# Reshaping a minibinder against a YbjP/YqhG family protein

The target, a YbjP/YqhG family protein from Aurantimonas sp. CSK15Z-1 (possibly one domain of it): MTGRIDSPHGSTRIMRQIFAALFLAAWMPALAWADDPVEAVRAFYKPPFEAELDASRYTDPALAVIQTAHDGNTEGEGSCLDFSIAIDGQDYDDEEITRTLRLAEEPAGSGEARVTASFSNFDTQQEVVWTLRQVSGDWKVADVEGNGWRLSELCQ

The starting binder, a 64-residue minibinder: QPPYPPARPAPPGEKPRVHTRFLLDMIYFLITGKMTREEVEQELRDSGNQATLDAFLEYLKEKQ

This is the structural model for those sequences.
Amino acid sequence: MTGRIDSPHGSTRIMRQIFAALFLAAWMPALAWADDPVEAVRAFYKPPFEAELDASRYTDPALAVIQTAHDGNTEGEGSCLDFSIAIDGQDYDDEEITRTLRLAEEPAGSGEARVTASFSNFDTQQEVVWTLRQVSGDWKVADVEGNGWRLSELCQ
Amino acid sequence: QPPYPPARPAPPGEKPRVHTRFLLDMIYFLITGKMTREEVEQELRDSGNQATLDAFLEYLKEKQ
């Protein structure tokens, strides 16, 4: 009886079965943004705003547009999105945006939410409206609307 | 690579501006392996937009 199989470890083998079940909990993510549409949007407002590059944060119809923009970059033609959707702009003052950011949620029914991001950039007030849908327990961005544009209508 | 507009000067008394689309594309190329870190840094240096280079370097520090 060498230590690898015995000892008290009938319990240990049971613990390893239980541990395999707990394996799912180790992928439990991102509780901070999976359970709260406001926090899902807040992630997009951390400079340099690179969260908008993460296709896994989107669902259709936004996801199709994000994928089209990525395909253009991958193929060397460039992104069809020529601005940052989070900031509705091509340049920013990160200290000003961070200082002035406000997020306001309006529930839109079961599994859906709208979050309005308001902020100032170069002394200009901006509003970006995020539409989210819960997909498999995660809040994902289904569309984004800024001044004069809606993401689902771009890159067509 | 798509052409990026020249750096826009900041108004008097304001911080230098980061060129968002340029920075996001550089981060995308880094993440997808289309450019190495050294290639991205050189591209940002060649642009002359120091604020965008500094933002990229800060992004790298946050990822370590």

The target site combines helical residues, including Glu50, Glu52, Leu53, His70, Asn73 and Thr74, with loop residues such as Pro48, Asp91 and Tyr92. The binder lays its first helix across this surface, from Thr20 near the target's Ser84 to Phe29 at its Asn73. A long N-terminal loop brings the binder's Arg8 and Arg17 to the target's Asp91, while Tyr59, in the third helix, rests against the target's Pro48 and Glu50.

All structures and binding effects described here are computed predictions, not measurements. Each mutant carries one or two replacements in the binder and is compared with the current lead, the best design up to that point.

## Helix 1 and its flanking loops

Following Asp25→Gln, the complex is predicted to show essentially unchanged binding. Asp25, in helix 1, hydrogen-bonds to the target's Asn73, and glutamine does the same, which suggests that this bond needs no negative charge. A few neighbouring contacts fade, including that of the binder's Phe29 with Asn73, at no evident cost. The starting design remains the lead.

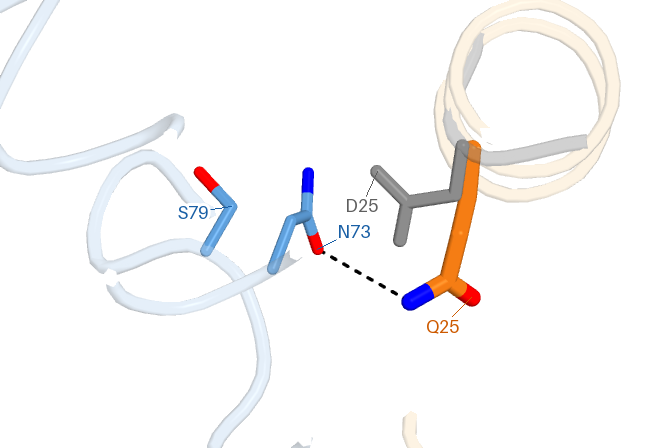
Asp25→Gln beside the target's Asn73 and Ser79, with the old side chain gray, the new one orange and target residues blue. In every panel, a dashed line is a polar contact in that particular model; the description keeps to bonds found in a majority of the models.

If Lys34→Val and Arg37→Gln are made together, binding is likely to be comparable. Lys34, in the loop after helix 1, hydrogen-bonds to the backbone of the target's Thr74, which a valine side chain cannot do. Position 37, in helix 2, has no lasting contact either way. The lost bond may be dispensable, or offset by a new salt bridge between the binder's Lys15 and the target's Asp93. Neither replacement is kept.

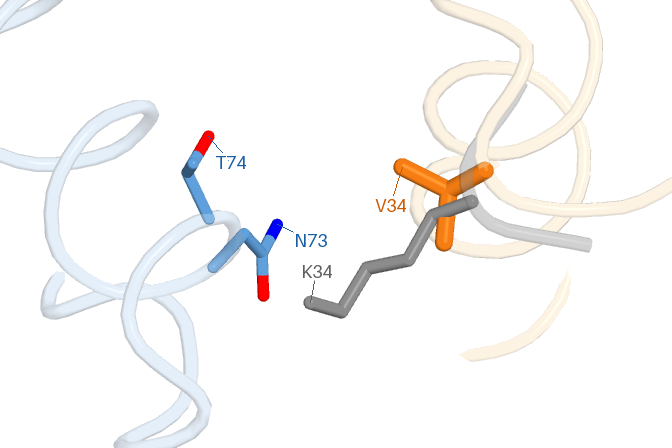
Lys34→Val near the target's Asn73 and Thr74.

Our model suggests that Glu14→Lys with Asp25→Glu hinders recognition of the target. Loop residue Glu14 lies near the target's Asp123, so reversing its charge should in principle relieve repulsion, while Glu25 lengthens the side chain facing Asn73. However, the mutant cannot be placed reliably on the target, leaving no contacts to explain the decline. It is set aside.

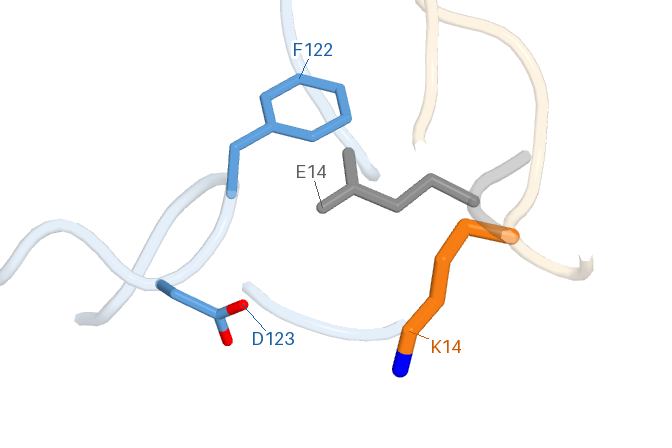
Glu14→Lys near the target's Phe122 and Asp123.

Probably, Leu24→Val with Asp25→Glu leaves the binder holding the target far less tightly. Leu24 sits in the middle of the interface, against the target's Glu50, Glu52, Leu53 and Ser84. Valine is shorter and less suited to a helix, so it may underfill this space. No dependable complex emerges, though, and Glu25 could share the blame. The lead is unchanged.

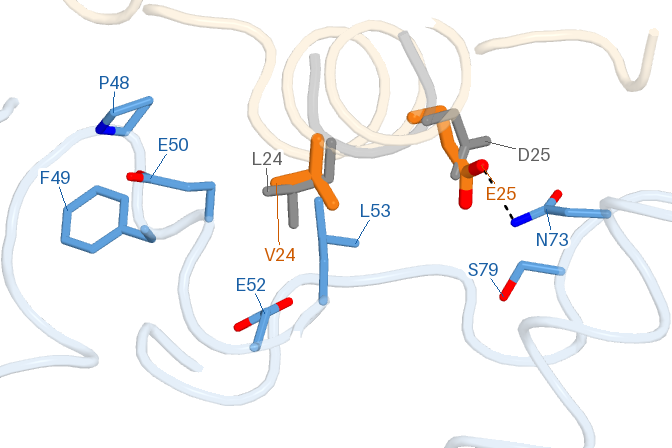
Leu24→Val and Asp25→Glu with target residues including Glu50, Glu52, Leu53 and Asn73.

## Around Ser84, Tyr92 and Pro48

Following Thr20→Ser and Glu62→Arg, the complex shows improved predicted binding. Thr20, early in helix 1, touches the target's Ser84, Ile87, Gln90 and Tyr92. The smaller serine hydrogen-bonds to Ser84 while retaining the Tyr92 contact and a backbone-to-backbone bond with Gln90. In helix 3, Glu62 has no steady partner, whereas arginine forms a salt bridge with the target's Glu50. Either change could account for the gain, and both pass into the new lead.

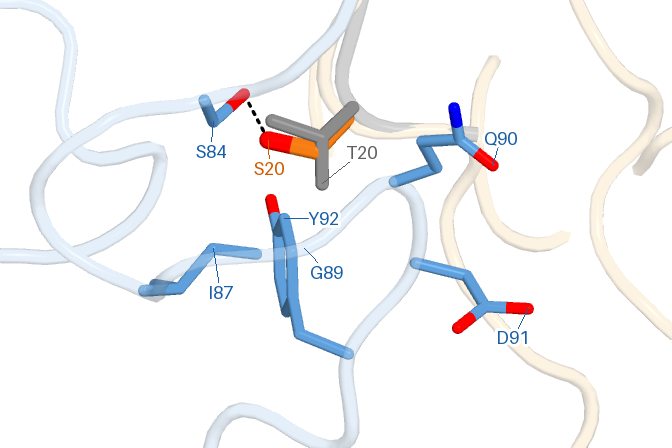
Thr20→Ser among the target's Ser84, Ile87, Gln90 and Tyr92.

If Arg37→Gln is made alone, binding is expected to stay much the same. Neither side chain engages the target from this helix 2 position, so removing the charge seems to matter little. The lead keeps Arg37.

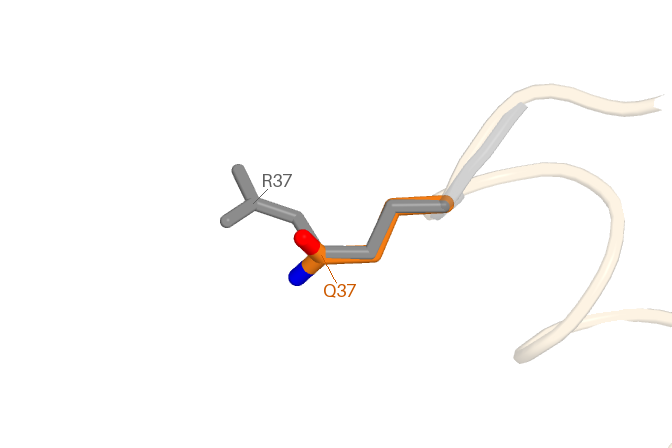
Arg37→Gln, with no target residue close enough to be drawn.

Our model suggests that Leu23→Arg weakens recognition. Leu23, in helix 1, makes nonpolar contact with the target's Pro48. Arginine still touches that ring and adds hydrogen bonds to the Pro48 backbone and to Tyr92, but the binder's Leu24 loses contact with the target's Glu50. The new bonds may not repay the cost of taking a charged group partly out of water. Leu23 stays.

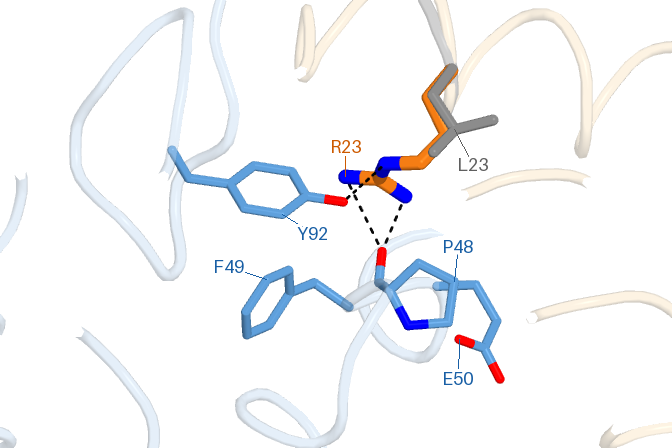
Leu23→Arg beside the target's Pro48 and Tyr92.

Probably, Ser20→Lys with Tyr59→Trp leaves the binder much more weakly bound. Both replacements add bulk, lysine where serine fits between the target's Ser84 and Tyr92, and tryptophan where tyrosine meets its Pro48 and Glu50. Crowding is plausible, but the modelled arrangement is too uncertain to show it at either position. Both are discarded.

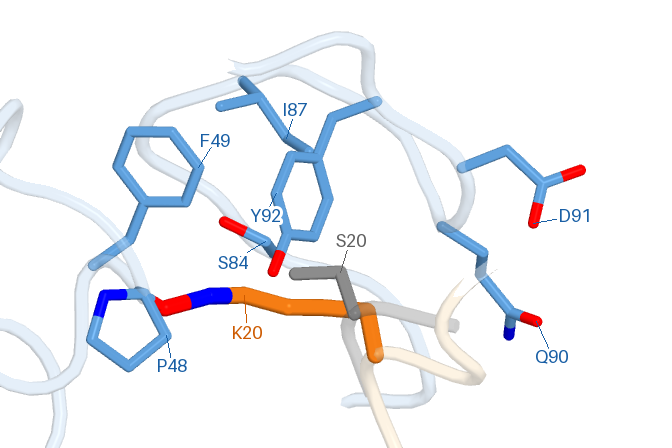
Ser20→Lys with the target's Ser84, Ile87, Gln90 and Tyr92.

## Around Leu53, Asn73 and Thr74

Following Phe29→Leu, the complex is predicted to bind better. Phe29, late in helix 1, touches the target's Asn73, and leucine reaches Thr74 as well. Nearby, the binder's Asp25 now leans against Asn73 and trades its earlier hydrogen bond for one involving the backbone. The binder's Arg21 gains contact with the target's Leu81, although Leu24 and Ile27 give up some packing. A compact aliphatic side chain may seat this end of the helix better than a flat ring. Leu29 joins the lead.

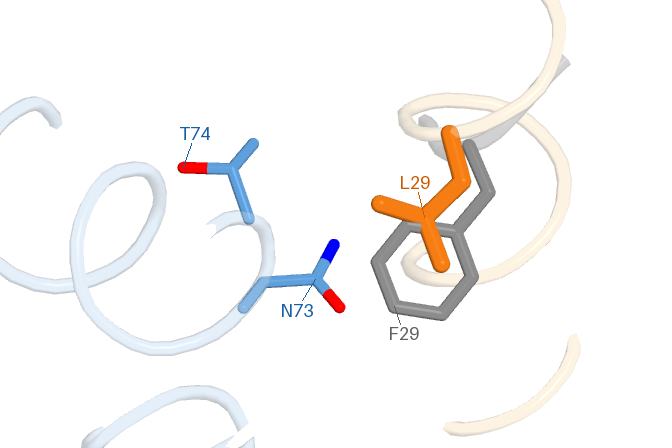
Phe29→Leu against the target's Asn73 and Thr74.

If Tyr28→Trp and Ala55→Leu are made, binding is likely to be poorer. Tyr28, in helix 1, nestles against the target's Leu53, His70 and Thr74. Tryptophan holds Leu53 and His70, meets Asn73 and hydrogen-bonds to Thr74. In helix 3, Ala55 only grazes the target's Tyr92, while leucine presses against Pro47, Pro48 and Tyr92. The binder's Leu29 does lose Thr74, but the largely richer contacts do not explain the decline. The pair is dropped.

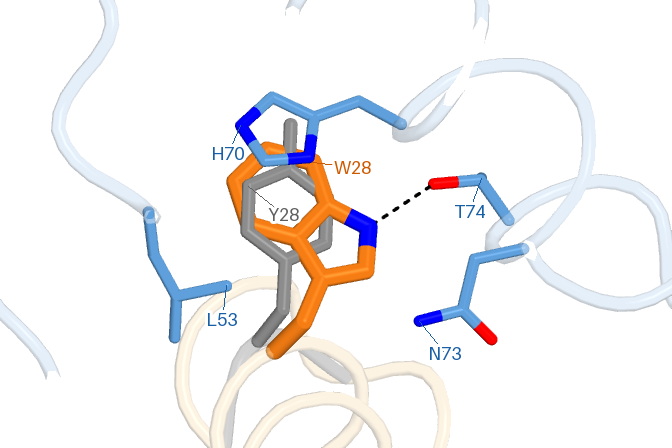
Tyr28→Trp among the target's Leu53, His70, Asn73 and Thr74.

Our model suggests that Val18→Leu with Leu24→Tyr severely hinders recognition. At loop position 18, either residue touches the target's Tyr92. Tyr24 keeps leucine's contact with Leu53 and extends to hydrogen-bond with the backbone of Pro48 and Phe49. Meanwhile the binder's Arg17 loses its salt bridge with Asp91, and its Leu23 leaves Pro48. The large ring may displace its neighbours, though an effect of Leu18 cannot be excluded. The lead stands.

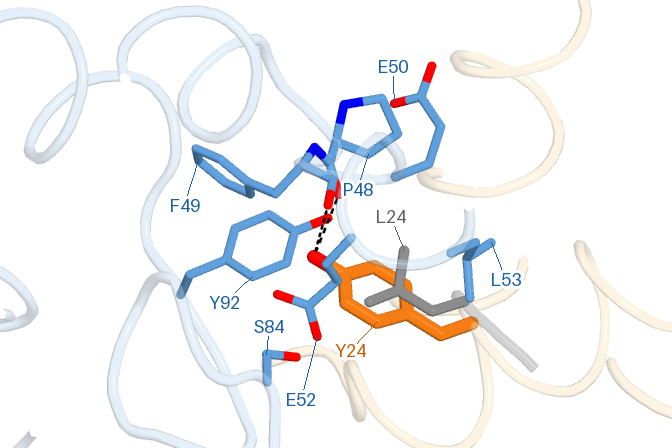
Leu24→Tyr with the target's Pro48, Phe49, Glu52, Leu53 and Ser84.

Probably, Asp25→Leu with Leu29→Tyr leaves the binder far less tightly bound. In the lead both positions sit against the target's Asn73, and Leu29 also meets Thr74. Their replacements merely brush Asn73. The binder's Tyr28 gains hydrogen bonds, but its Arg21 loses a salt bridge with Glu52 and interactions with Leu81 and Phe83. The result is consistent with a ring being less suitable at 29, although lost polarity at 25 could matter as much. Neither is adopted.

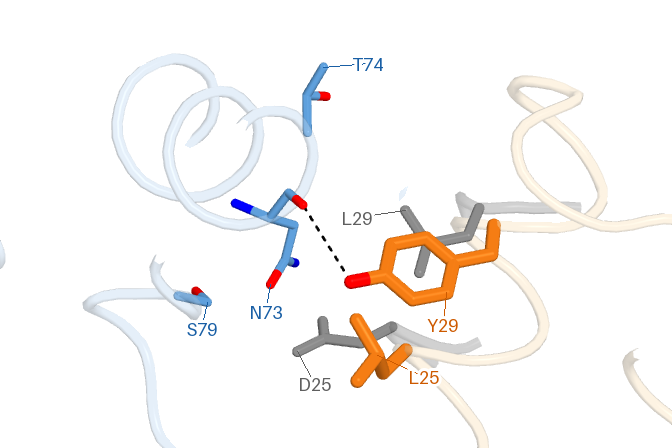
Asp25→Leu and Leu29→Tyr near the target's Asn73, Thr74 and Ser79.

Following Arg17→Ile and Leu24→Trp, predicted binding is greatly impaired. Isoleucine cannot reproduce the salt bridge that Arg17 makes with the target's Asp91 while lying against Phe122. Tryptophan may also be too large for the space that Leu24 fills beside Glu50 and Leu53. Without a trustworthy complex, both explanations remain conjecture, and the lead is retained.

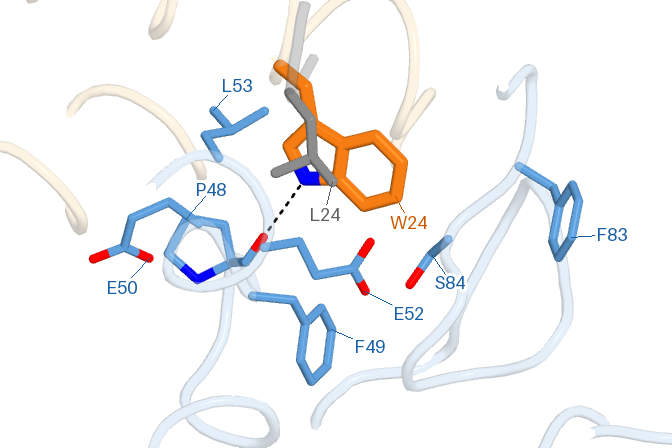
Leu24→Trp with target residues including Phe49, Glu50, Glu52 and Leu53.

## The N-terminal loop and the helix 1 region

If Tyr4→His and Ser20→Asp are made, binding is likely to be similar. Tyr4, in the N-terminal loop, skims the target's Asn73, Gly78 and Ser79, whereas histidine touches Phe83 and hydrogen-bonds to Asp88. Asp20 preserves serine's interactions with Ser84, Gln90 and Tyr92, suggesting that another short polar residue can serve here. The binder's Arg21 loses hold of Leu81, perhaps cancelling any gain. The lead does not change.

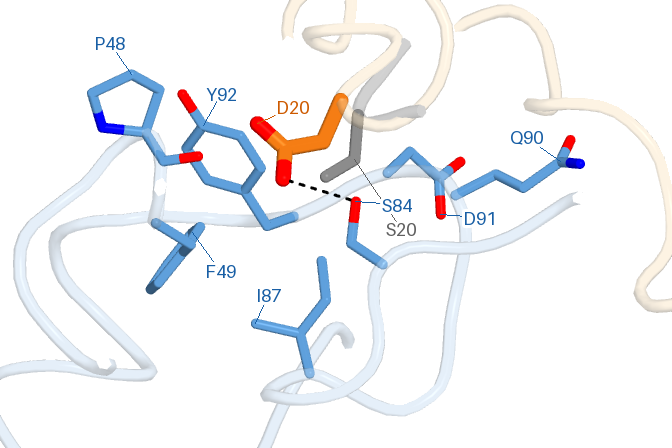
Ser20→Asp beside the target's Ser84, Gln90 and Tyr92.

Our model suggests that Ala7→Phe with Lys34→Arg has little effect on recognition. Loop residue Ala7 hardly reaches the target's Asp91, and phenylalanine finds no lasting partner. Arg34 rests against Thr74 as lysine does in the current lead. The interface is scarcely altered, and neither replacement is kept.

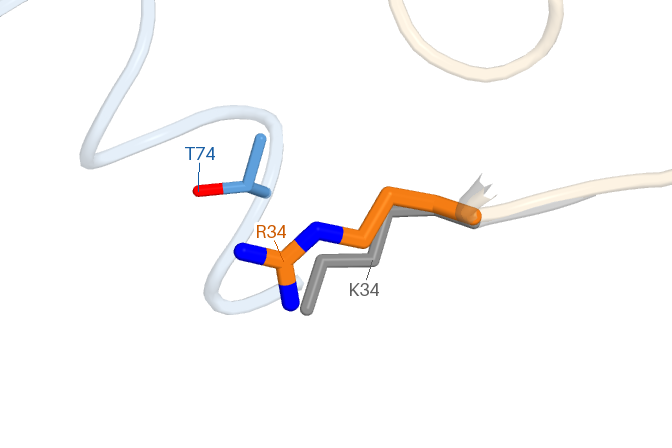
Lys34→Arg next to the target's Thr74.

Probably, Tyr4→Glu with Leu23→Lys leaves the binder less tightly bound. Glu4 brings negative charge close to the target's Asp82. Lys23, like the earlier arginine, touches Pro48 and hydrogen-bonds to its backbone and to Tyr92. The binder's Arg21 also loses its bond to the Leu81 backbone. Repulsion at 4 and a partly buried charge at 23 could each contribute. The mutant is set aside.

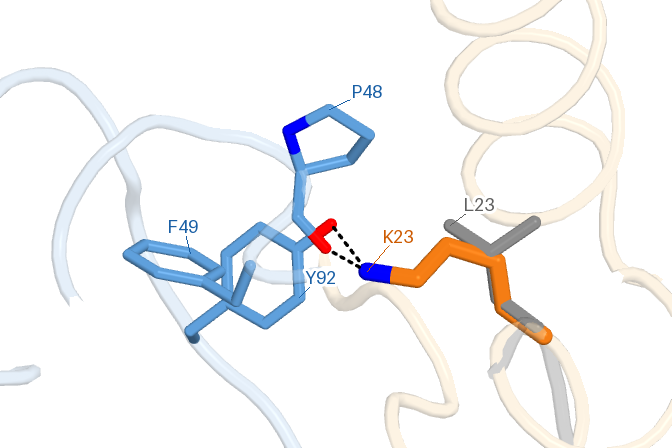
Leu23→Lys beside the target's Pro48, Phe49 and Tyr92.

Following Ala7→Gly and Asp25→Glu, the complex shows weaker predicted binding. Gly7 gives up a marginal contact with the target's Asp91 and may loosen the loop. Glu25 keeps aspartate's interactions with Asn73 and also reaches Ser79, so the contacts offer no clear explanation. Every mutant carrying Glu25 has fared worse, but always with a second replacement. As glutamine was tolerated, length alone is an unlikely cause. Asp25 and Ala7 stay.

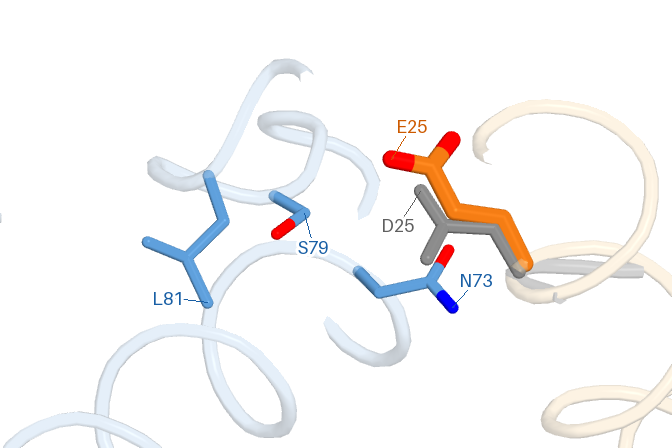
Asp25→Glu with the target's Asn73, Ser79 and Leu81.

If Pro2→Lys and Lys34→Val are made, binding is likely to be better. Pro2 has no steady contact, while lysine just reaches the target's Glu77 and Ser79. Val34 rests against Thr74, as lysine did, and the binder's Arg21 loses its bond to the Leu81 backbone. These small shifts do not clearly explain the gain. Attraction between Lys2 and Glu77 is possible, but no salt bridge appears, and Val34 was neutral only in a different pairing and background. Both are carried forward.

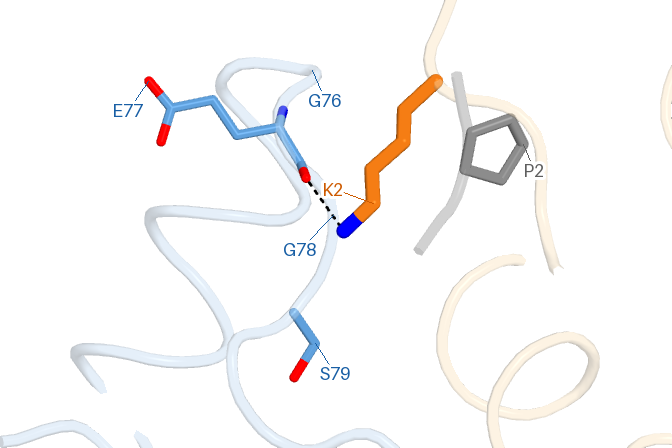
Pro2→Lys near the target's Gly76, Glu77, Gly78 and Ser79.

## What this target wants from a binder

That mutant is the best design overall, combining Pro2→Lys, Thr20→Ser, Phe29→Leu, Lys34→Val and Glu62→Arg. Its interface is modelled with confidence, and it is predicted to bind far better than the starting design.

The final binder: QKPYPPARPAPPGEKPRVHSRFLLDMIYLLITGVMTREEVEQELRDSGNQATLDAFLEYLKRKQ

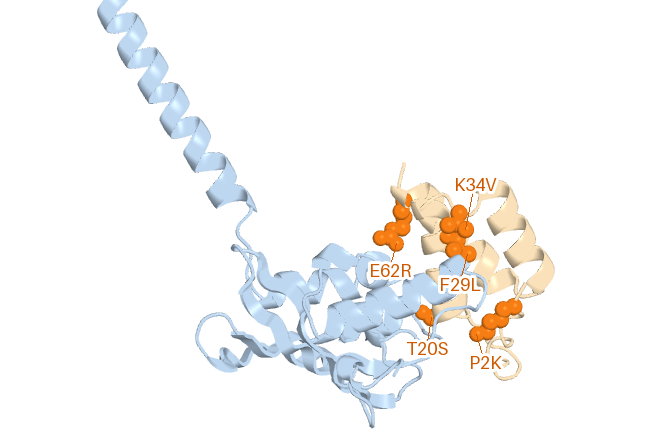
The whole final complex, with the target pale blue, the binder pale orange and side chains that differ from the start as orange spheres.

The predictions favor a binder whose first helix carries the interface, with Leu24, Ile27 and Tyr28 gathered around the target's Leu53. They favor a short polar residue at binder position 20 to hydrogen-bond with Ser84, and aspartate at 25 facing Asn73, where glutamine was also tolerated. Leucine is preferred at 29, against Asn73 and Thr74, and is the only gain traced to a single replacement.

Around this core, the favored design meets acidic target residues with positive side chains. The binder's Arg8 and Arg17 pair with Asp91, Arg21 with Glu52, and Lys63 with Glu50, while Arg62 now hydrogen-bonds to the backbone of Pro47. Its Val18 and Tyr59 add packing against the target's Tyr92 and Pro48, respectively. Binder positions 34 and 37 appear permissive.

The predictions argue against long cationic side chains at binder position 23, even when they add hydrogen bonds. With less certainty, because these changes came in pairs, they also disfavor replacing Leu24 with valine or an aromatic residue, removing Arg17, or introducing Lys20, Glu25, Leu25, Trp28 or Tyr29. Overall, they favor side chains that fit the available space and preserve their neighbours' interactions over those that simply reach more of the target.